Client: A phenylalanine flanked by two tyrosines marks this site on a cupin domain-containing protein from a Candidatus Bathyarchaeota archaeon.

Target sequence: MGFKLDEWGSFLKVGTGYATDVDGKWCSFLETKKGAYRGNHIHPCDQYTVLLGGSAMVVKEINGQLIEYPMTENEVHVTPKGVAHILVPLEDAILYEWWQGPFEAEPCPGVFDEYTKNRDGPSD

Starting minibinder, 66 residues: MKKELKKRSFKLNNVPTTLTIYELPNGGYLVEADYSDEPEPVKYESSGSKKELGYIVIMAVLRKLN

Computed backbone of the complex, before any changes:
């Protein structure tokens, strides 16, 4: 079950989000505070993320290993469907994201514990 | 009369942009987008739900990302 429009309202600890469906594709404009995270899950469709300001990385689990991908401002980062990932801001970050379909996510417990243990999450 | 809720600056496809979000007296929202490559700010107004605020924020961003 994906997020619905406006279900990504303000999260007290992680930052403000604004989201809508555009022609069947979920789009979001997000702030993520230093000290928080977003993601920590798997999508059934490709996800595109653009860092608009601040600093962040995406961490992915690939072949049982955690690979850190620092983001470059205004470049599209692709997280392919089926890839477990977590967004980790290094400074307060402003991001734009879209998916090749609706927002749906499956949890991936235990995968990113080293990145979540001292950070605030969106479902907390 | 309108109340500033949030102002943020960033780049959309390398266009410096400032978005300002206001709460209007009628409970609605106004997003004012100052794009550095346009002579005047662009205004997006909604009737007051968070769903409509999300929509106008996304439309302001998509103006320069699409």
């Amino acid at each position: 079950m994906g997020f619905k429009l406006d279900e990504w309202g303000s999260f007290l600890k992680v930052g403000t989000g604004y989201a809508t469906d555009v022609d069947g594709k979920w789009c979001s404009f997000l702030e993520t505070k230093k000290g928080a995270y977003r993601g920590n899950h798997i999508h059934p469709c490709d996800q595109y993320t653009v860092l608009l300001g601040g600093s962040a990385m995406v961490v992915k689990e690939i072949n049982g290993q955690l690979i850190e991908y620092p983001m470059t401002e205004n470049e599209v980062h692709v997280t392919p469907k089926g890839v477990a990932h977590i967004l980790v801001p290094l400074e307060d970050a402003i991001l734009y994201e879209w998916w090749q379909g609706p927002f749906e996510a499956e949890p991936c417990p235990g995968v990113f514990d080293e990145y979540t243990k001292n950070r605030d999450g969106p479902s907390d | 009369m309108k109340k500033e809720l949030k102002k943020r600056s960033f780049k959309l496809n390398n266009v410096p942009t400032t978005l300002t979000i206001y709460e209007l007296p009628n409970g609605g929202y106004l997003v004012e987008a100052d794009y550095s490559d346009e002579p005047e700010p662009v205004k997006y107004e909604s009737s007051g739900s968070k769903k409509e605020l999300g929509y106008i924020v996304i439309m302001a961003v998509l103006r320069k990302l699409n």

How do they meet?

Consultant: The binder's helix lies across those aromatics, target Phe29, Tyr18 and Tyr96, while its first strand reaches target Glu31, Leu52 and Ile94. All structures and substitution effects here are computed predictions, not measurements. Each step modifies the parent, the best binder so far.

Client: Would Val57 to Ser disrupt binding?

Consultant: Yes, predicted binding is severely disrupted. This helix valine rests against target Tyr18 and Phe29, and with serine the binder has no reliable placement. A small polar group probably covers those rings poorly.

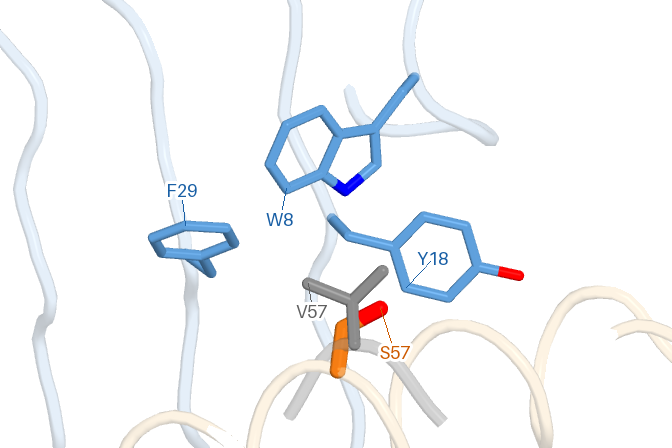
Val57 to Ser, with the old side chain gray, the new one orange, and target Trp8, Tyr18 and Phe29 blue. Each close-up shows one of several predicted models, with close polar atoms joined by dashes; the text follows the consensus of the predictions, so the two can differ.

Client: How does Ile58 to Val affect affinity?

Consultant: Predicted affinity shows no discernible change, so Ile58 stays. From the helix, isoleucine touches target Thr20, Cys27, Ser28, Phe29 and Tyr96; valine touches target Ala19, Thr20 and Cys27. A smaller nonpolar group apparently suffices.

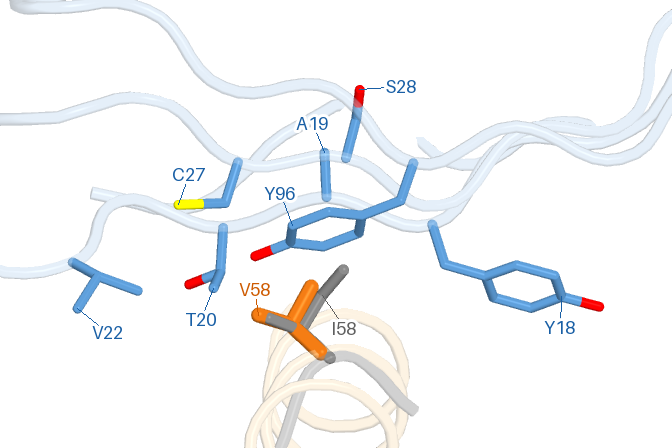
Ile58 to Val, near target Ala19, Thr20, Cys27, Ser28 and Tyr96.

Client: Val61 to Tyr would impair recognition of the target. True?

Consultant: True, modelled recognition is greatly impaired. Val61 sits on the helix against target Phe29 and Tyr96, and the variant finds no dependable docking position. Tyrosine may be too bulky there.

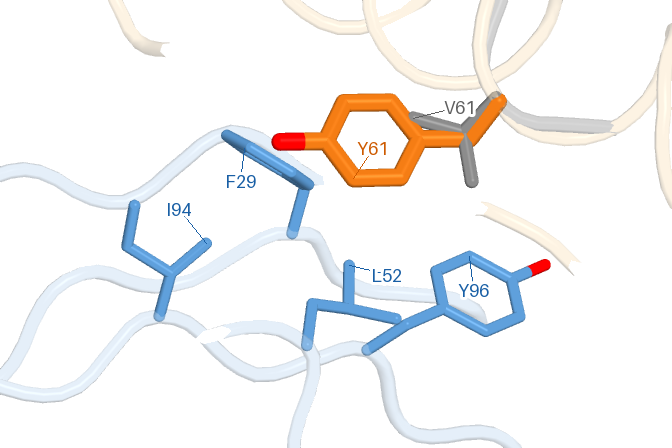
Val61 to Tyr, overlaid on the parent's pose, with target Phe29, Leu52, Ile94 and Tyr96.

Client: Briefly, what is the expected effect of Glu52 to Asp?

Consultant: No effect is expected, and the parent stands. Neither acid at this helix position makes lasting contact with the target, and the charge is conserved.

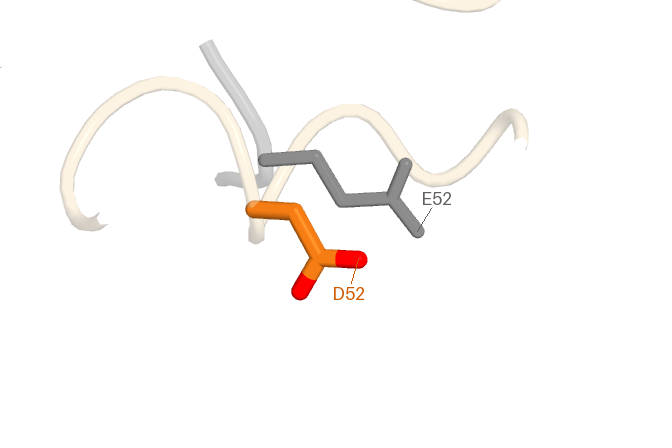
Glu52 to Asp, with no target residue close enough to show.

Client: True or false: Ile58 to Arg would favor binding.

Consultant: False; it is predicted to disfavor binding strongly. Isoleucine's packing around target Cys27 gives way to an uncertain pose. This patch accepts valine but probably cannot bury a long, charged side chain.

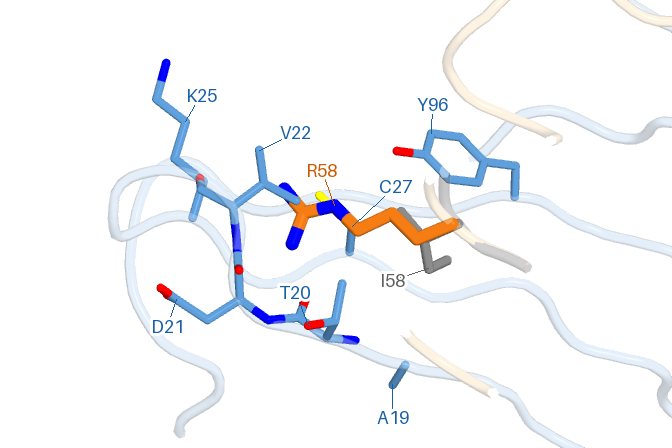
Ile58 to Arg, overlaid on the parent's pose, with target Thr20, Val22, Cys27 and Tyr96.

Client: Would Val57 to Leu disrupt binding?

Consultant: Yes, predicted binding weakens. Valine's seat on target Tyr18 and Phe29 is replaced by no convincing arrangement. Since serine and leucine both lose, shape seems to matter alongside hydrophobicity.

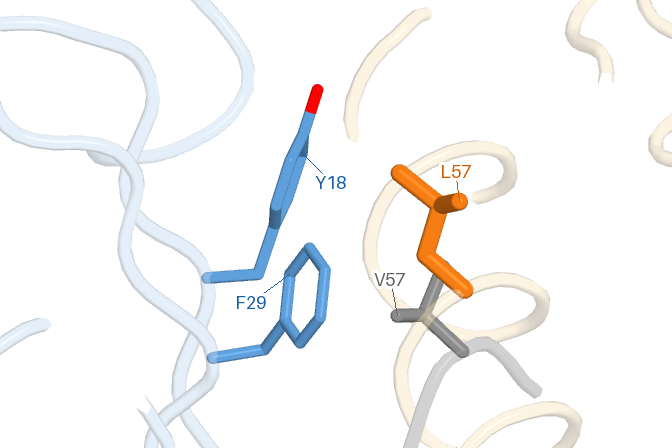
Val57 to Leu, beside target Tyr18 and Phe29.

Client: Evaluate Lys6 to Arg together with Leu62 to Gln.

Consultant: Computed affinity increases, and this becomes the parent. On the first strand, arginine keeps lysine's salt bridge to target Glu31, adds a hydrogen bond to target Thr16 and reaches target Tyr18. On the helix, glutamine hydrogen-bonds to target Tyr96, which leucine simply leans against. Both plausibly suit the hydroxyl groups bordering the site, but neither can be credited alone.

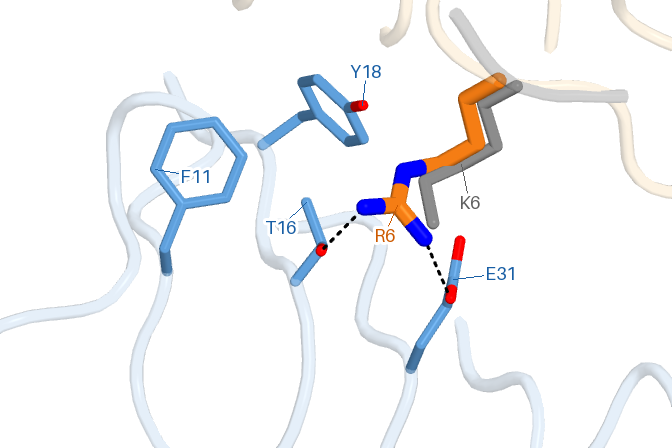
Lys6 to Arg, with target Thr16, Tyr18 and Glu31.

Client: Lys11 to Ala with Gln62 to Ile would impair recognition. True?

Consultant: True, predicted recognition suffers. In the first strand, Lys11 shares a backbone hydrogen bond with target Leu52, which alanine only grazes. Isoleucine trades the hydrogen bond to target Tyr96 for packing, and binder Asn14 loses its backbone bond to target Asn74. These lost bonds may explain it, though either substitution could be responsible.

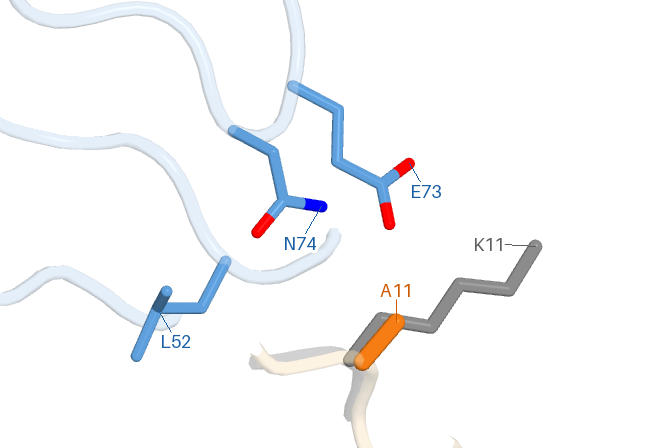
Lys11 to Ala, near target Leu52, Glu73 and Asn74.

Client: What should I expect from Tyr55 to Phe with Gln62 to Glu?

Consultant: Essentially no effect on binding is expected, so neither is kept. Either ring at helix position 55 touches target Thr20. Glutamate retains the hydrogen bond to target Tyr96 and adds a salt bridge to target Lys25, while binder Lys11 loses its backbone bond to target Leu52. Gain and loss may cancel.

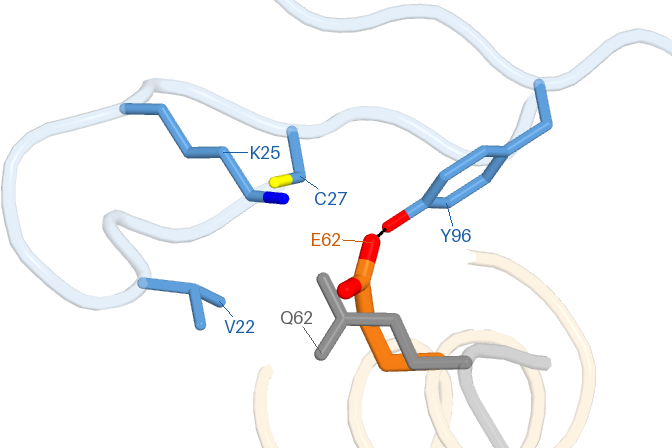
Gln62 to Glu, with target Val22, Lys25, Cys27 and Tyr96.

Client: True or false: relative to the parent, Ile56 to Leu would favor binding.

Consultant: True in the prediction, and Leu56 is carried forward. Neither residue steadily touches the target, so contacts do not explain it. Leucine's greater preference for helices is one possible reason.

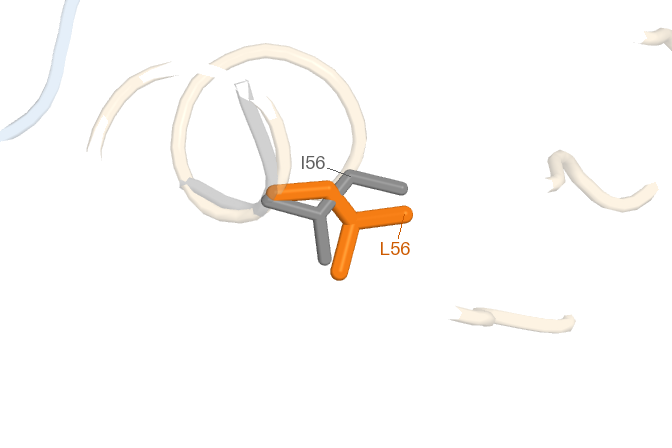
Ile56 to Leu, with no target residue near enough to draw.

Client: Would the binder's Leu5 to Phe disrupt binding?

Consultant: Yes, modelled binding declines. This first-strand leucine has no regular partner on the target, whereas phenylalanine meets the target's own Leu5. The contacts leave the loss unexplained, but an added contact is evidently no guarantee of a gain.

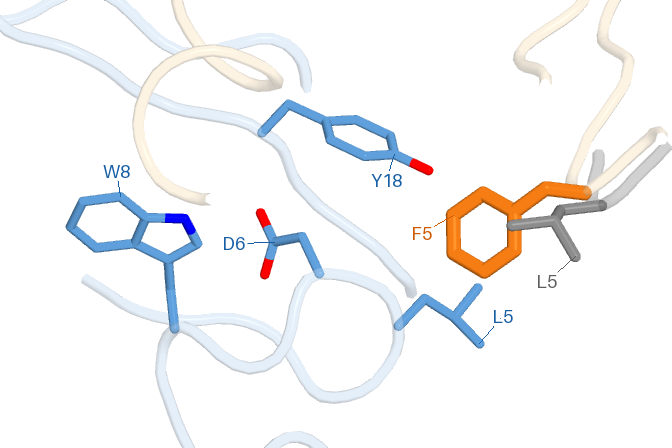
Binder Leu5 to Phe, near target Leu5, Asp6, Trp8 and Tyr18.

Client: What does Gly54 to Ser do to affinity?

Consultant: Predicted affinity increases, giving a new parent. This helix glycine only brushes target Tyr18, Ala19 and Thr20. Serine settles against the first two and hydrogen-bonds to the backbone of target Ala19, apparently filling a small gap while satisfying a polar group.

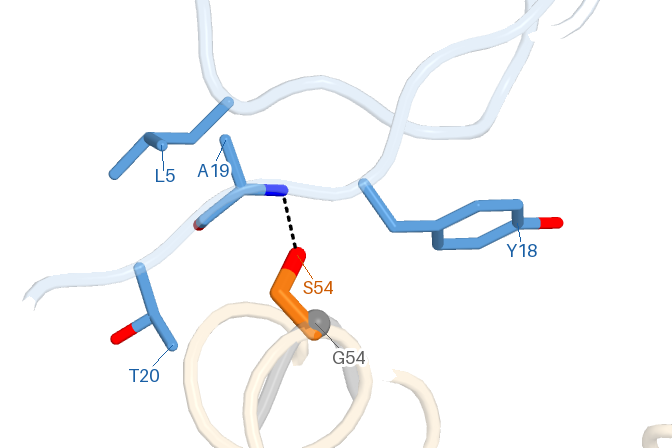
Gly54 to Ser, beside target Tyr18, Ala19 and Thr20.

Client: Ser9 to Thr would impair recognition. True?

Consultant: Not true; computed recognition stays steady, and Ser9 remains. Both residues just skim target Ile94 from the first strand, so the extra methyl probably has little to engage.

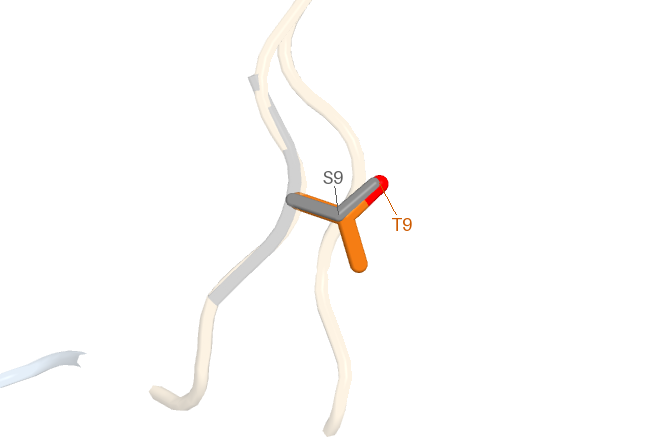
Ser9 to Thr, with no target residue within drawing range.

Client: What is the expected effect of the binder's Leu5 to Arg?

Consultant: No appreciable effect is expected, so the parent is retained. Unlike leucine, arginine lightly touches target Trp8, and binder Ile21 and Leu53 also come against that ring. These additions seem to bring no net benefit.

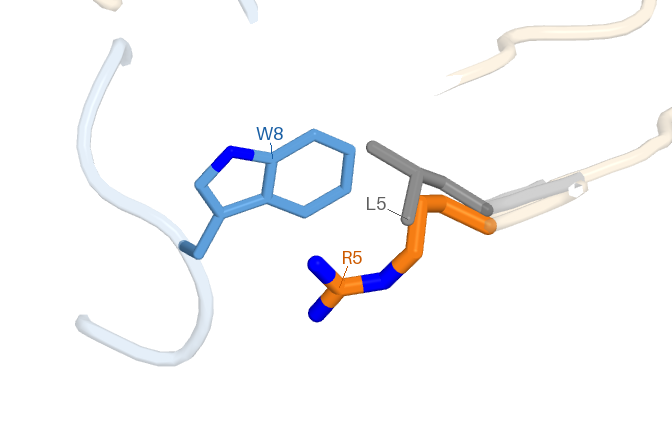
Binder Leu5 to Arg, near target Trp8.

Client: True or false: Lys11 to Ile would favor binding.

Consultant: False; it is predicted to disfavor binding. Isoleucine preserves the backbone hydrogen bonds to target Leu52 and Asn74, while another bond to target Asn74 passes from binder Asn14 to binder Asn13. That small rearrangement does not clearly explain the loss.

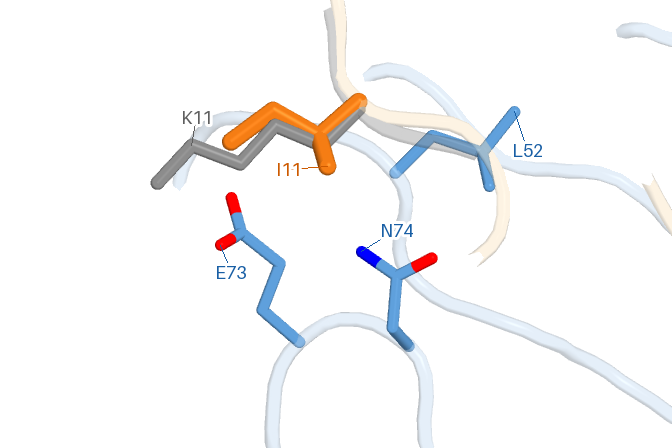
Lys11 to Ile, with target Leu52, Glu73 and Asn74.

Client: Would Phe10 to Leu with Val61 to Phe disrupt binding?

Consultant: Yes, predicted binding falls sharply. From the first strand, Phe10 nestles among target Phe29, Leu52 and Ile94; leucine meets target Asn74 instead. Phe61 still touches target Phe29 and Tyr96, but the binder shifts, and its Arg6 loses hydrogen bonds to target Thr16 and Tyr18. Redistributing bulk probably spoils the fit, though the two effects cannot be separated.

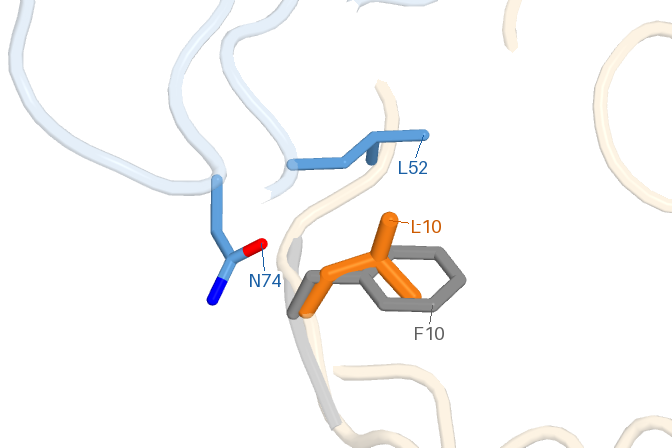
Phe10 to Leu, with the parent overlaid on the variant's pose, near target Leu52 and Asn74.

Client: Evaluate the effect of Asp34 to Lys on affinity.

Consultant: No discernible effect is predicted, and Asp34 stays. Neither residue engages the target from the third strand, which probably explains why reversing the charge is tolerated.

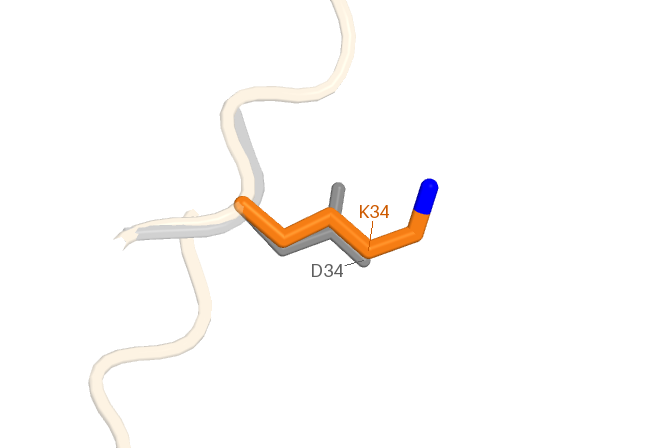
Asp34 to Lys, with no target residue close enough to appear.

Client: Ser54 to Lys would impair recognition. True?

Consultant: True, modelled recognition is impaired. Lysine still lies against target Tyr18 and Ala19 and also reaches target Asp6, but the hydrogen bond to the target backbone disappears. A short side chain ending in a hydroxyl seems better matched here than either glycine or lysine.

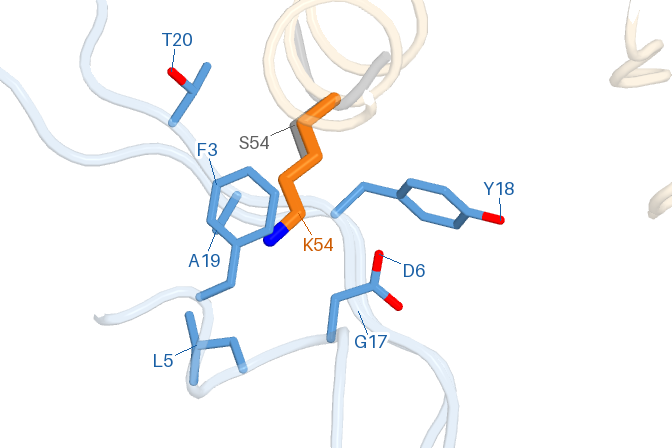
Ser54 to Lys, near target Asp6, Tyr18, Ala19 and Thr20.

Client: Which design comes out best overall?

Consultant: The one carrying Lys6 to Arg, Gly54 to Ser, Ile56 to Leu and Leu62 to Gln. Its predicted binding is far better than the starting design's, and its interface is modelled with confidence.

Final sequence: MKKELRKRSFKLNNVPTTLTIYELPNGGYLVEADYSDEPEPVKYESSGSKKELSYLVIMAVQRKLN

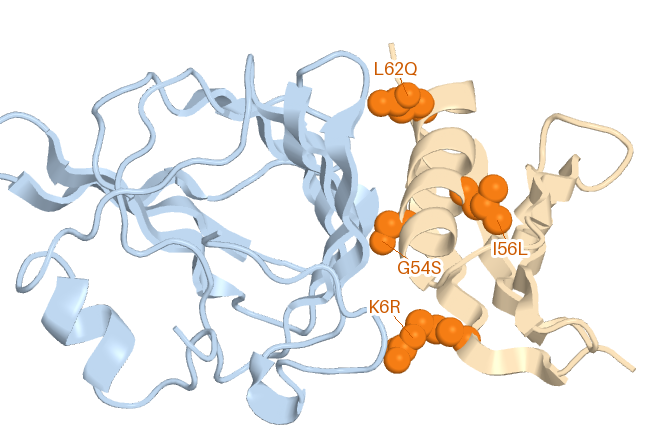
The final complex, with the target pale blue, the binder pale orange and side chains that differ from the start as orange spheres.

Client: What does this target want from a binder?

Consultant: The predictions favor a closely fitted nonpolar center. On the binder's helix, that means compact valines at 57 and 61 against the target's aromatic rings, and isoleucine or valine at 58. Binder Phe10 covers target Phe29, Leu52 and Ile94, although no step isolates its contribution.

Around that center, they favor well-placed polar groups: binder Ser54 bonding to the backbone of target Ala19, and binder Arg6 and Gln62, introduced together, reaching target Thr16 and Tyr96 respectively. Binder Arg6 and Arg8 pair with target Glu31, and binder Lys11, preferred over isoleucine, bonds through its backbone to target Leu52 and Asn74. Away from the interface, leucine is favored at binder position 56.

They argue against serine or leucine at binder position 57, arginine at 58, aromatic bulk at 61, lysine at 54 and phenylalanine at 5.